# Designing a minibinder against Colossin-B

Our target is the CNA-B domain of Colossin-B, from Dictyostelium discoideum.

Target sequence: VPDVTVTLVNSNGFPVTSINGVNMVPTKTDSKGSYRFNLLRAGSYHVEFSNIPIGFSFFDPLSGKIDFN

Starting binder: SPRRHYFLMVKFRVPPSVTTVEELIAVAEAAFDRAFEEVRGLEPEVRERFEALLRESLAEYRAYVRATGDVSAPSPAFFLGVFNN

Co-folded model of the target and the binder:
Amino acid sequence: VPDVTVTLVNSNGFPVTSINGVNMVPTKTDSKGSYRFNLLRAGSYHVEFSNIPIGFSFFDPLSGKIDFN
Amino acid sequence: SPRRHYFLMVKFRVPPSVTTVEELIAVAEAAFDRAFEEVRGLEPEVRERFEALLRESLAEYRAYVRATGDVSAPSPAFFLGVFNN
């Protein structure tokens, strides 16, 4: 699903900034439905989706979650 | 129709002994190698998309570290996501 707006949310309420101090802005899924946020500070994050295409009703579970160290 | 959402967070710790750009990049590369291995078991379409995201993220990190020369920055994290459908 392309062109979905993805907003990164810090679960502790602080602004989401990169390691170089720049505020992270929302991104959009690409033509294949992929997105990324790079150079984040370590922390707990969630994503929120908006601008979902008309005719789609989805809130997929996070069943494919993979977390690396 | 339902969509599946996969996400991946890549993060790593930088040991205090790391003092050069090359050492920092090597730490990052090792973490990304593990991420590449972890996505190998996913459906081919999802795996390929994550592999592309991982390559792009690593390339951007290498460029950032080489351009800044900053080896004392906080350990980074990368949040990558894929909608399957």

Every structure and every change in binding here is a prediction, not a measurement.

## 1. Tyr64Phe

We begin in the binder's second helix, where Tyr64 rests against the target's Ile19, Asn20 and Leu39. The swap is predicted to be tolerated, without gain, so we keep the starting design. Phenylalanine loses Asn20 but holds the two hydrophobic partners, suggesting that the hydroxyl adds little.

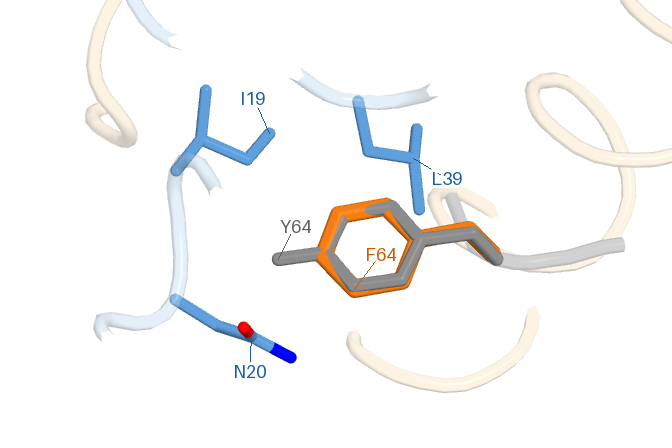
Tyr64Phe, with the old side chain gray, the new one orange, and target Ile19, Asn20 and Leu39 blue. Here and below, any dashes link polar atoms that lie close in one sampled model; the text counts only contacts that most of the models share.

## 2. Pro2Asn

Pro2, early in the binder's first strand, has no steady partner on the target. With asparagine, computed binding hardly moves, and proline stays. Asn2 meets target Phe59, and binder Arg3 gains hydrogen bonds to the target's backbone, so added contacts need not bring a predicted gain.

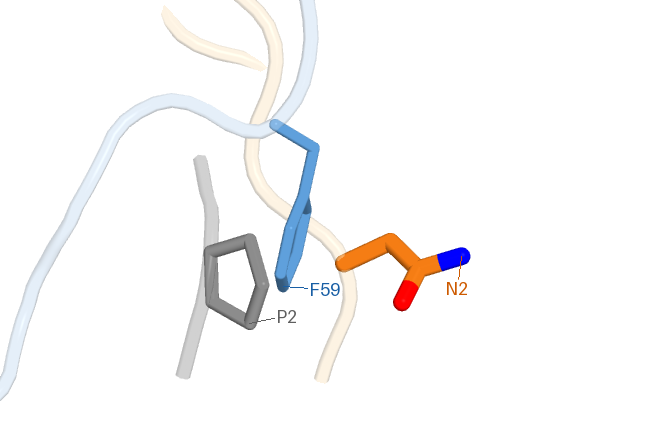
Pro2Asn beside target Phe59, with the old binder laid onto the new pose.

## 3. Arg3Ala, Ala35Ile, Glu38Trp, Ser57Thr

Binder Arg3 lies against target Phe56. In the binder's helices, Ala35 and Glu38 touch target Phe68, while Ser57 hydrogen-bonds to target Asn38. This candidate ranks lower and is dropped. It has no reliable modelled placement, so we cannot say which swap is responsible.

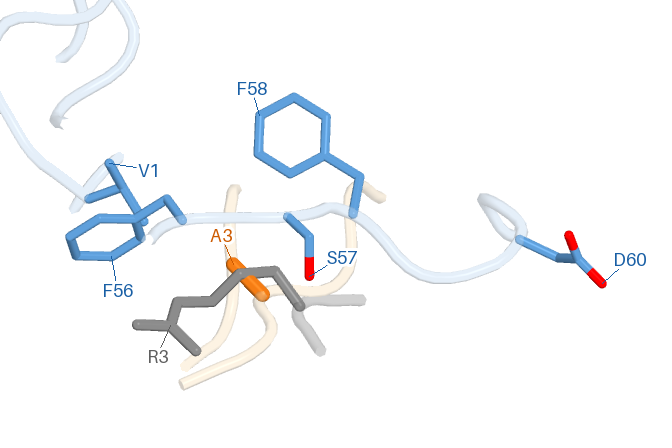
Arg3Ala with target Val1, Phe56, Ser57, Phe58 and Asp60.

## 4. Phe83Ala

On the binder's second strand, Phe83 sits against target Thr29, Phe49 and Phe58, its backbone bonded to Gly33. Trimming it to alanine is computed to be favorable, and this becomes the best design so far. Ala83 keeps all those partners except Thr29 and adds a backbone hydrogen bond with target Val1. Perhaps the ring is too bulky to let the strand settle.

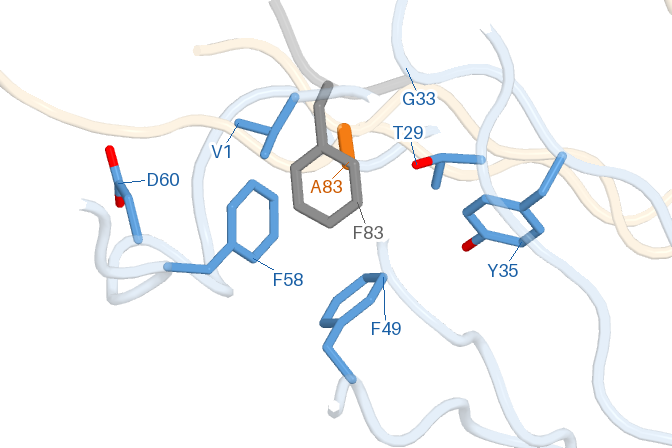
Phe83Ala among target Val1, Thr29, Gly33, Phe49 and Phe58.

## 5. Phe78His, Phe79Trp

Along the same binder strand, Phe78 touches target Asn38 and Leu39, and Phe79 nestles among target Leu8, Tyr35, Tyr45 and Val47. The pair ranks level with the best design so far and is not kept. Trp79 adds packing with target Phe37 and a hydrogen bond to Tyr35, while His78 loses target Leu39. Gains and losses may cancel.

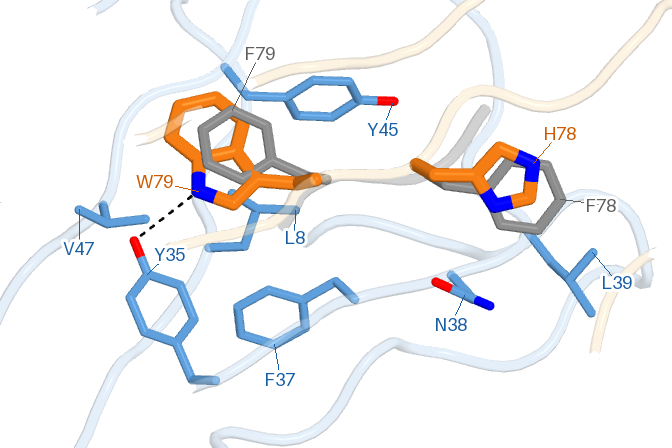
Phe79Trp and Phe78His with target Leu8, Tyr35, Phe37, Asn38, Leu39, Tyr45 and Val47.

## 6. Phe7Ala

In the binder's first strand, Phe7 leans on target Lys65 and pairs its backbone with Ile66. The swap is predicted to be neutral, so the design stays as it is. Ala7 only grazes the target, but binder His5 gains a backbone bond with target Phe59, which may help compensate.

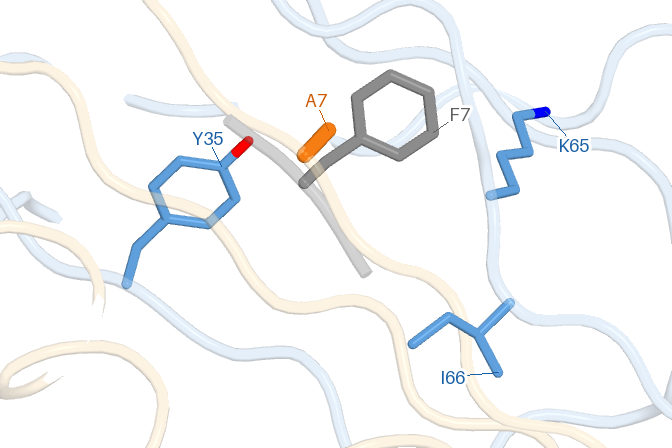
Phe7Ala near target Tyr35, Lys65 and Ile66.

## 7. Pro2Tyr, His5Leu, Arg34Val, Ser75Glu

Of these binder residues, only His5, in the first strand, is closely engaged: it hydrogen-bonds to target Tyr35 and lies against that ring and Phe49. Computed binding goes down sharply, and no trustworthy pose emerges. Leucine cannot make histidine's side-chain hydrogen bond, a plausible cost, although the other swaps could also contribute.

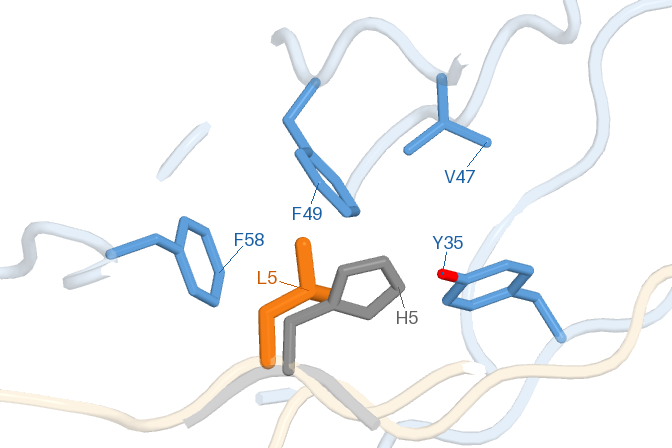
His5Leu with target Tyr35, Val47, Phe49 and Phe58.

## 8. Leu80Gln

Leu80, in the binder's second strand, lies along target Arg36. Glutamine here is expected to hurt, and the complex cannot be modelled with confidence. Leucine may cover the nonpolar stretch of the arginine, or support the binder's own fold, in a way a polar amide cannot.

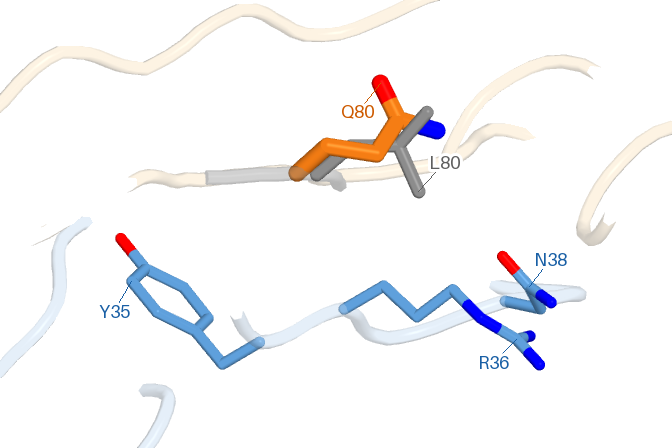
Leu80Gln beside target Tyr35, Arg36 and Asn38.

## 9. Phe7Ala, Ala83Ile

We return to binder Phe7, against target Lys65, and binder Ala83, against target Phe49 and Phe58. This candidate ranks higher, and both swaps go forward. Ile83 keeps the backbone bonds and extends its packing to target Val1, Val4 and Thr29. Since Phe7Ala alone is neutral, isoleucine probably earns the credit. Its branched side chain suits a strand, and seems to fill this site better than alanine without phenylalanine's bulk.

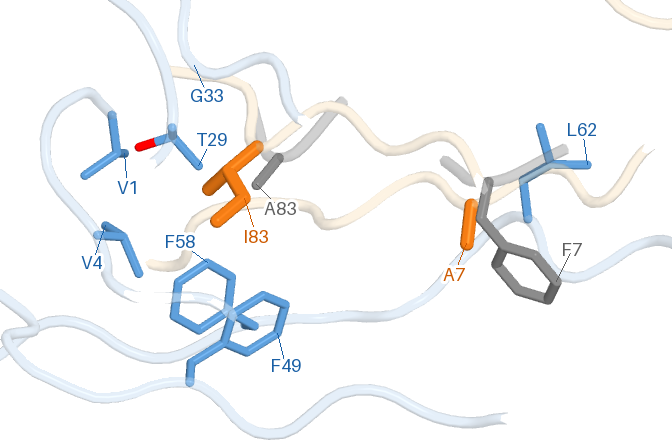
Ala83Ile and Phe7Ala with target Val1, Val4, Thr29, Gly33, Phe49, Phe58 and Leu62.

## 10. Ala30Gln

Ala30, in the binder's first helix, makes no lasting target contact. Computed binding is essentially unchanged, and we keep alanine. Glutamine merely brushes target Phe68, probably too peripheral a contact to matter.

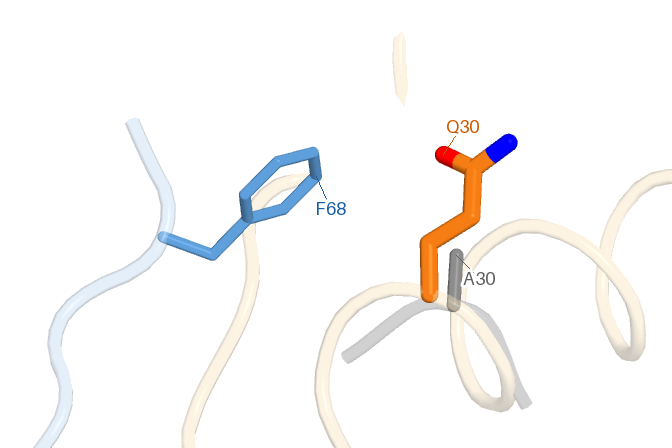
Ala30Gln near target Phe68.

## 11. Pro2Ile, His5Tyr, Ala7Gln, Met9Leu

These swaps all fall in the binder's first strand. His5 bonds to target Tyr35, Met9 touches target Tyr45, and Pro2 and Ala7 have little contact. The combination is computed to be unfavorable. The strand gains backbone bonds, but Tyr5 loses target Tyr35 and Leu9 only skims target Tyr45. Those losses may outweigh the gains, though no swap is isolated.

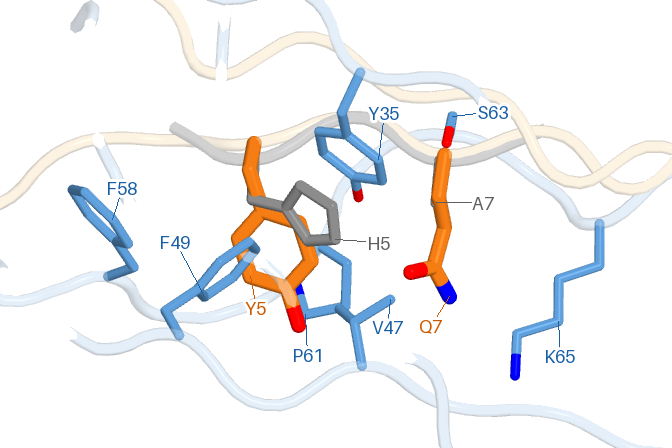
His5Tyr and Ala7Gln with target Tyr35, Phe49, Phe58, Pro61 and Ser63.

## 12. His5Asp, Met9Glu, Glu56Gln, Tyr61Val

Binder His5 and Met9 meet target Tyr35 and Tyr45. In the binder's second helix, Glu56 forms a salt bridge with target Arg36, and Tyr61 touches target Leu39. The set is predicted to be severely damaging, with no dependable pose. Putting carboxylates against aromatic surfaces while removing a salt bridge could explain that.

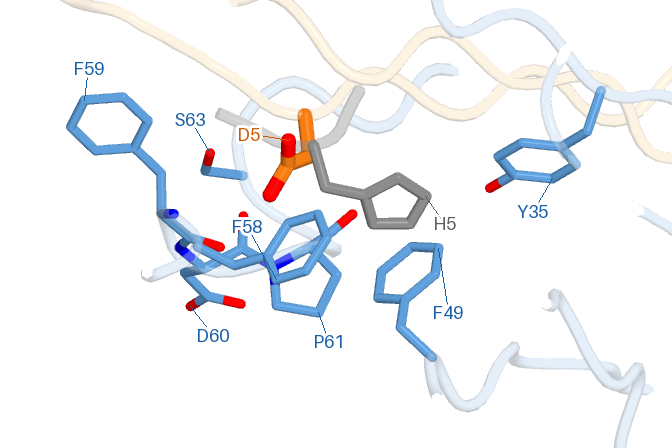
His5Asp with target Tyr35, Phe49, Phe58 and Asp60.

## 13. Pro2Met, Ala77Ile, Phe79Met, Ile83Gln

Binder Pro2 has no regular partner, but Ala77 touches target Leu40, Phe79 fills the patch around target Tyr45, and Ile83 the one around target Phe49. This candidate ranks far lower and cannot be placed reliably. Disturbing several hydrophobic contacts along the second strand is a likely cause, though we cannot divide the blame.

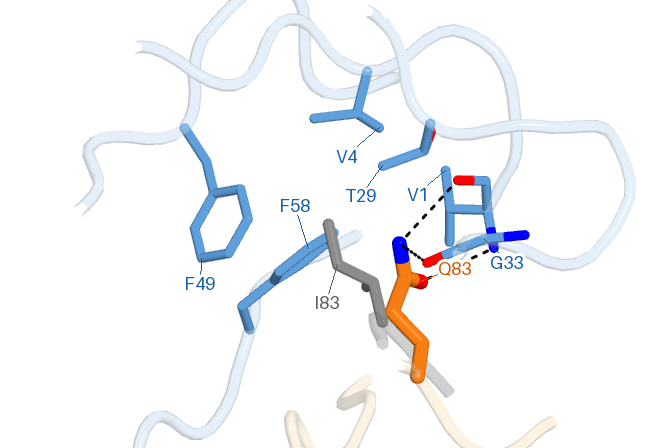
Ile83Gln among target Val1, Val4, Thr29, Gly33, Phe49 and Phe58.

## 14. Met9Thr, Lys11Arg, Leu53Ala, Ala77Gly

Binder Met9 touches target Tyr45, Leu53 reaches from the second helix to target Ser34 and Arg36, and Ala77 meets target Leu40. Binder Lys11 has no steady contact. Together the swaps are predicted to be tolerated, without gain, and none is kept. The pose shifts: Thr9 and Arg11 reach target Phe68, while Ala53 and Gly77 give up packing. This looks like an even trade.

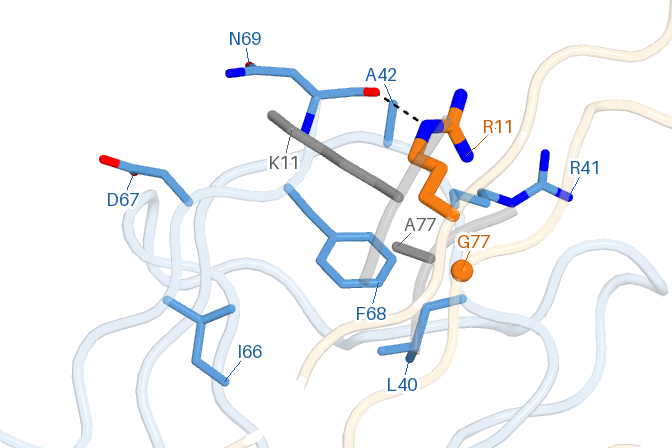
Ala77Gly and Lys11Arg with target Leu40, Ala42, Phe68 and Asn69.

## 15. Arg3Leu, Met9Leu, Lys11Gln, Pro76Ala

In the binder's first strand, Arg3 touches target Val1 and Phe56, Met9 touches target Tyr45, and Lys11 is unengaged. In its second, Pro76 meets target Ile19. Computed binding goes up, and we carry all four swaps forward.

Leu3 adds packing with target Ser57 and Phe58 and backbone bonds with Ser57 and Phe59, while binder Ser1 also pairs with that stretch. Gln11 hydrogen-bonds to the backbone of target Gly43, whereas Leu9 and Ala76 make only glancing contact. Leucine may suit the aromatic surface better than arginine, but the credit belongs to the group.

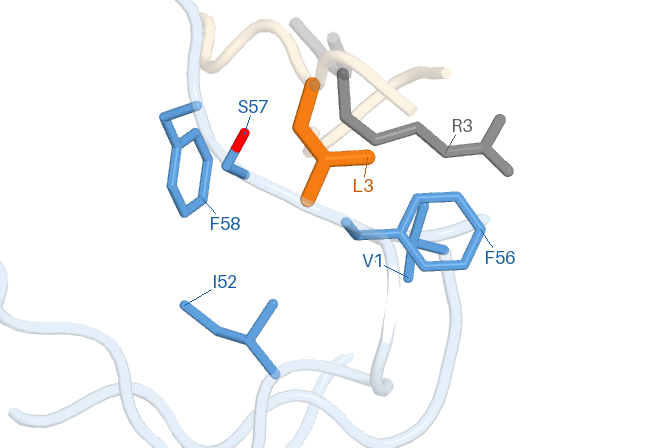
Arg3Leu with target Val1, Ile52, Phe56, Ser57 and Phe58.

## 16. Leu3Met, Tyr6Trp, Glu60Leu, Phe78Leu

Binder Leu3 lies along target Phe56 to Phe58, Tyr6 against target Gly64, and Phe78 against target Asn38. Glu60, in the binder's second helix, forms a salt bridge with target Arg36 and a hydrogen bond with Asn38. These swaps are expected to hurt, and we drop them. Met3 keeps leucine's contacts, but Leu60 loses both polar interactions, Leu78 hardly reaches the target, and some packing with target Ile66 and Phe68 disappears. These losses may outweigh the first strand's new backbone bonds.

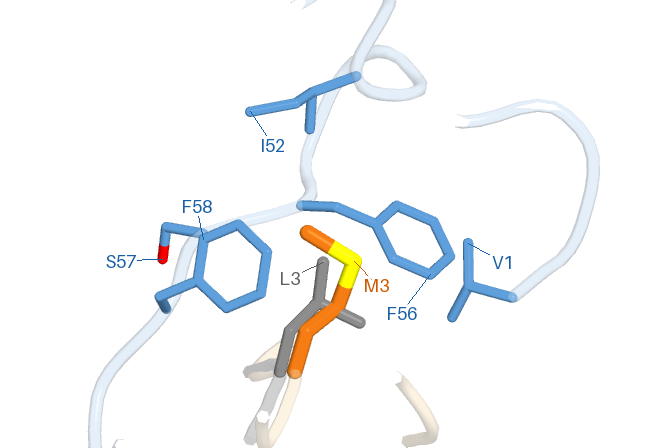
Leu3Met with target Val1, Ile52, Phe56, Ser57 and Phe58.

## What the predictions favor

The best design overall is candidate 15, carrying Arg3Leu, Phe7Ala, Met9Leu, Lys11Gln, Pro76Ala and Phe83Ile. It ranks far higher than the start, with a confidently predicted interface.

Final binder: SPLRHYALLVQFRVPPSVTTVEELIAVAEAAFDRAFEEVRGLEPEVRERFEALLRESLAEYRAYVRATGDVSAPSAAFFLGVINN

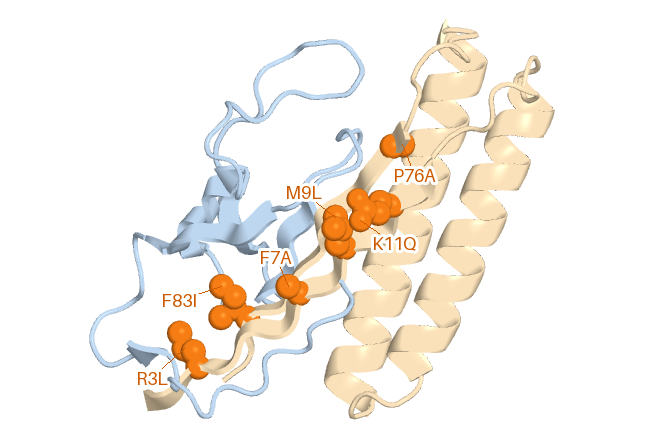
The whole final complex, with the target pale blue, the binder pale orange, and side chains that differ from the start as orange spheres.

The predictions favor a binder whose two strands pair backbone to backbone with the target, through positions 1 and 3 on one and 77, 79, 81 and 83 on the other. The clearest preference is at binder position 83, for a medium, branched hydrophobic residue over alanine, and alanine over phenylalanine. Position 79 accommodates a large aromatic, and 80 favors leucine over glutamine. Leu3 and Gln11 belong to a favorable set, though neither is tested alone.

Around this core, the favored designs keep binder His5 bonded to target Tyr35, Glu56 and Glu60 paired with target Arg36, and Ser57 bonded to target Asn38. Every candidate that replaces one of these ranks lower, always alongside other swaps. The predictions therefore argue against removing those polar partners, against putting polar side chains into the hydrophobic contacts at binder positions 80 and probably 83, and against treating extra contacts as a gain in themselves.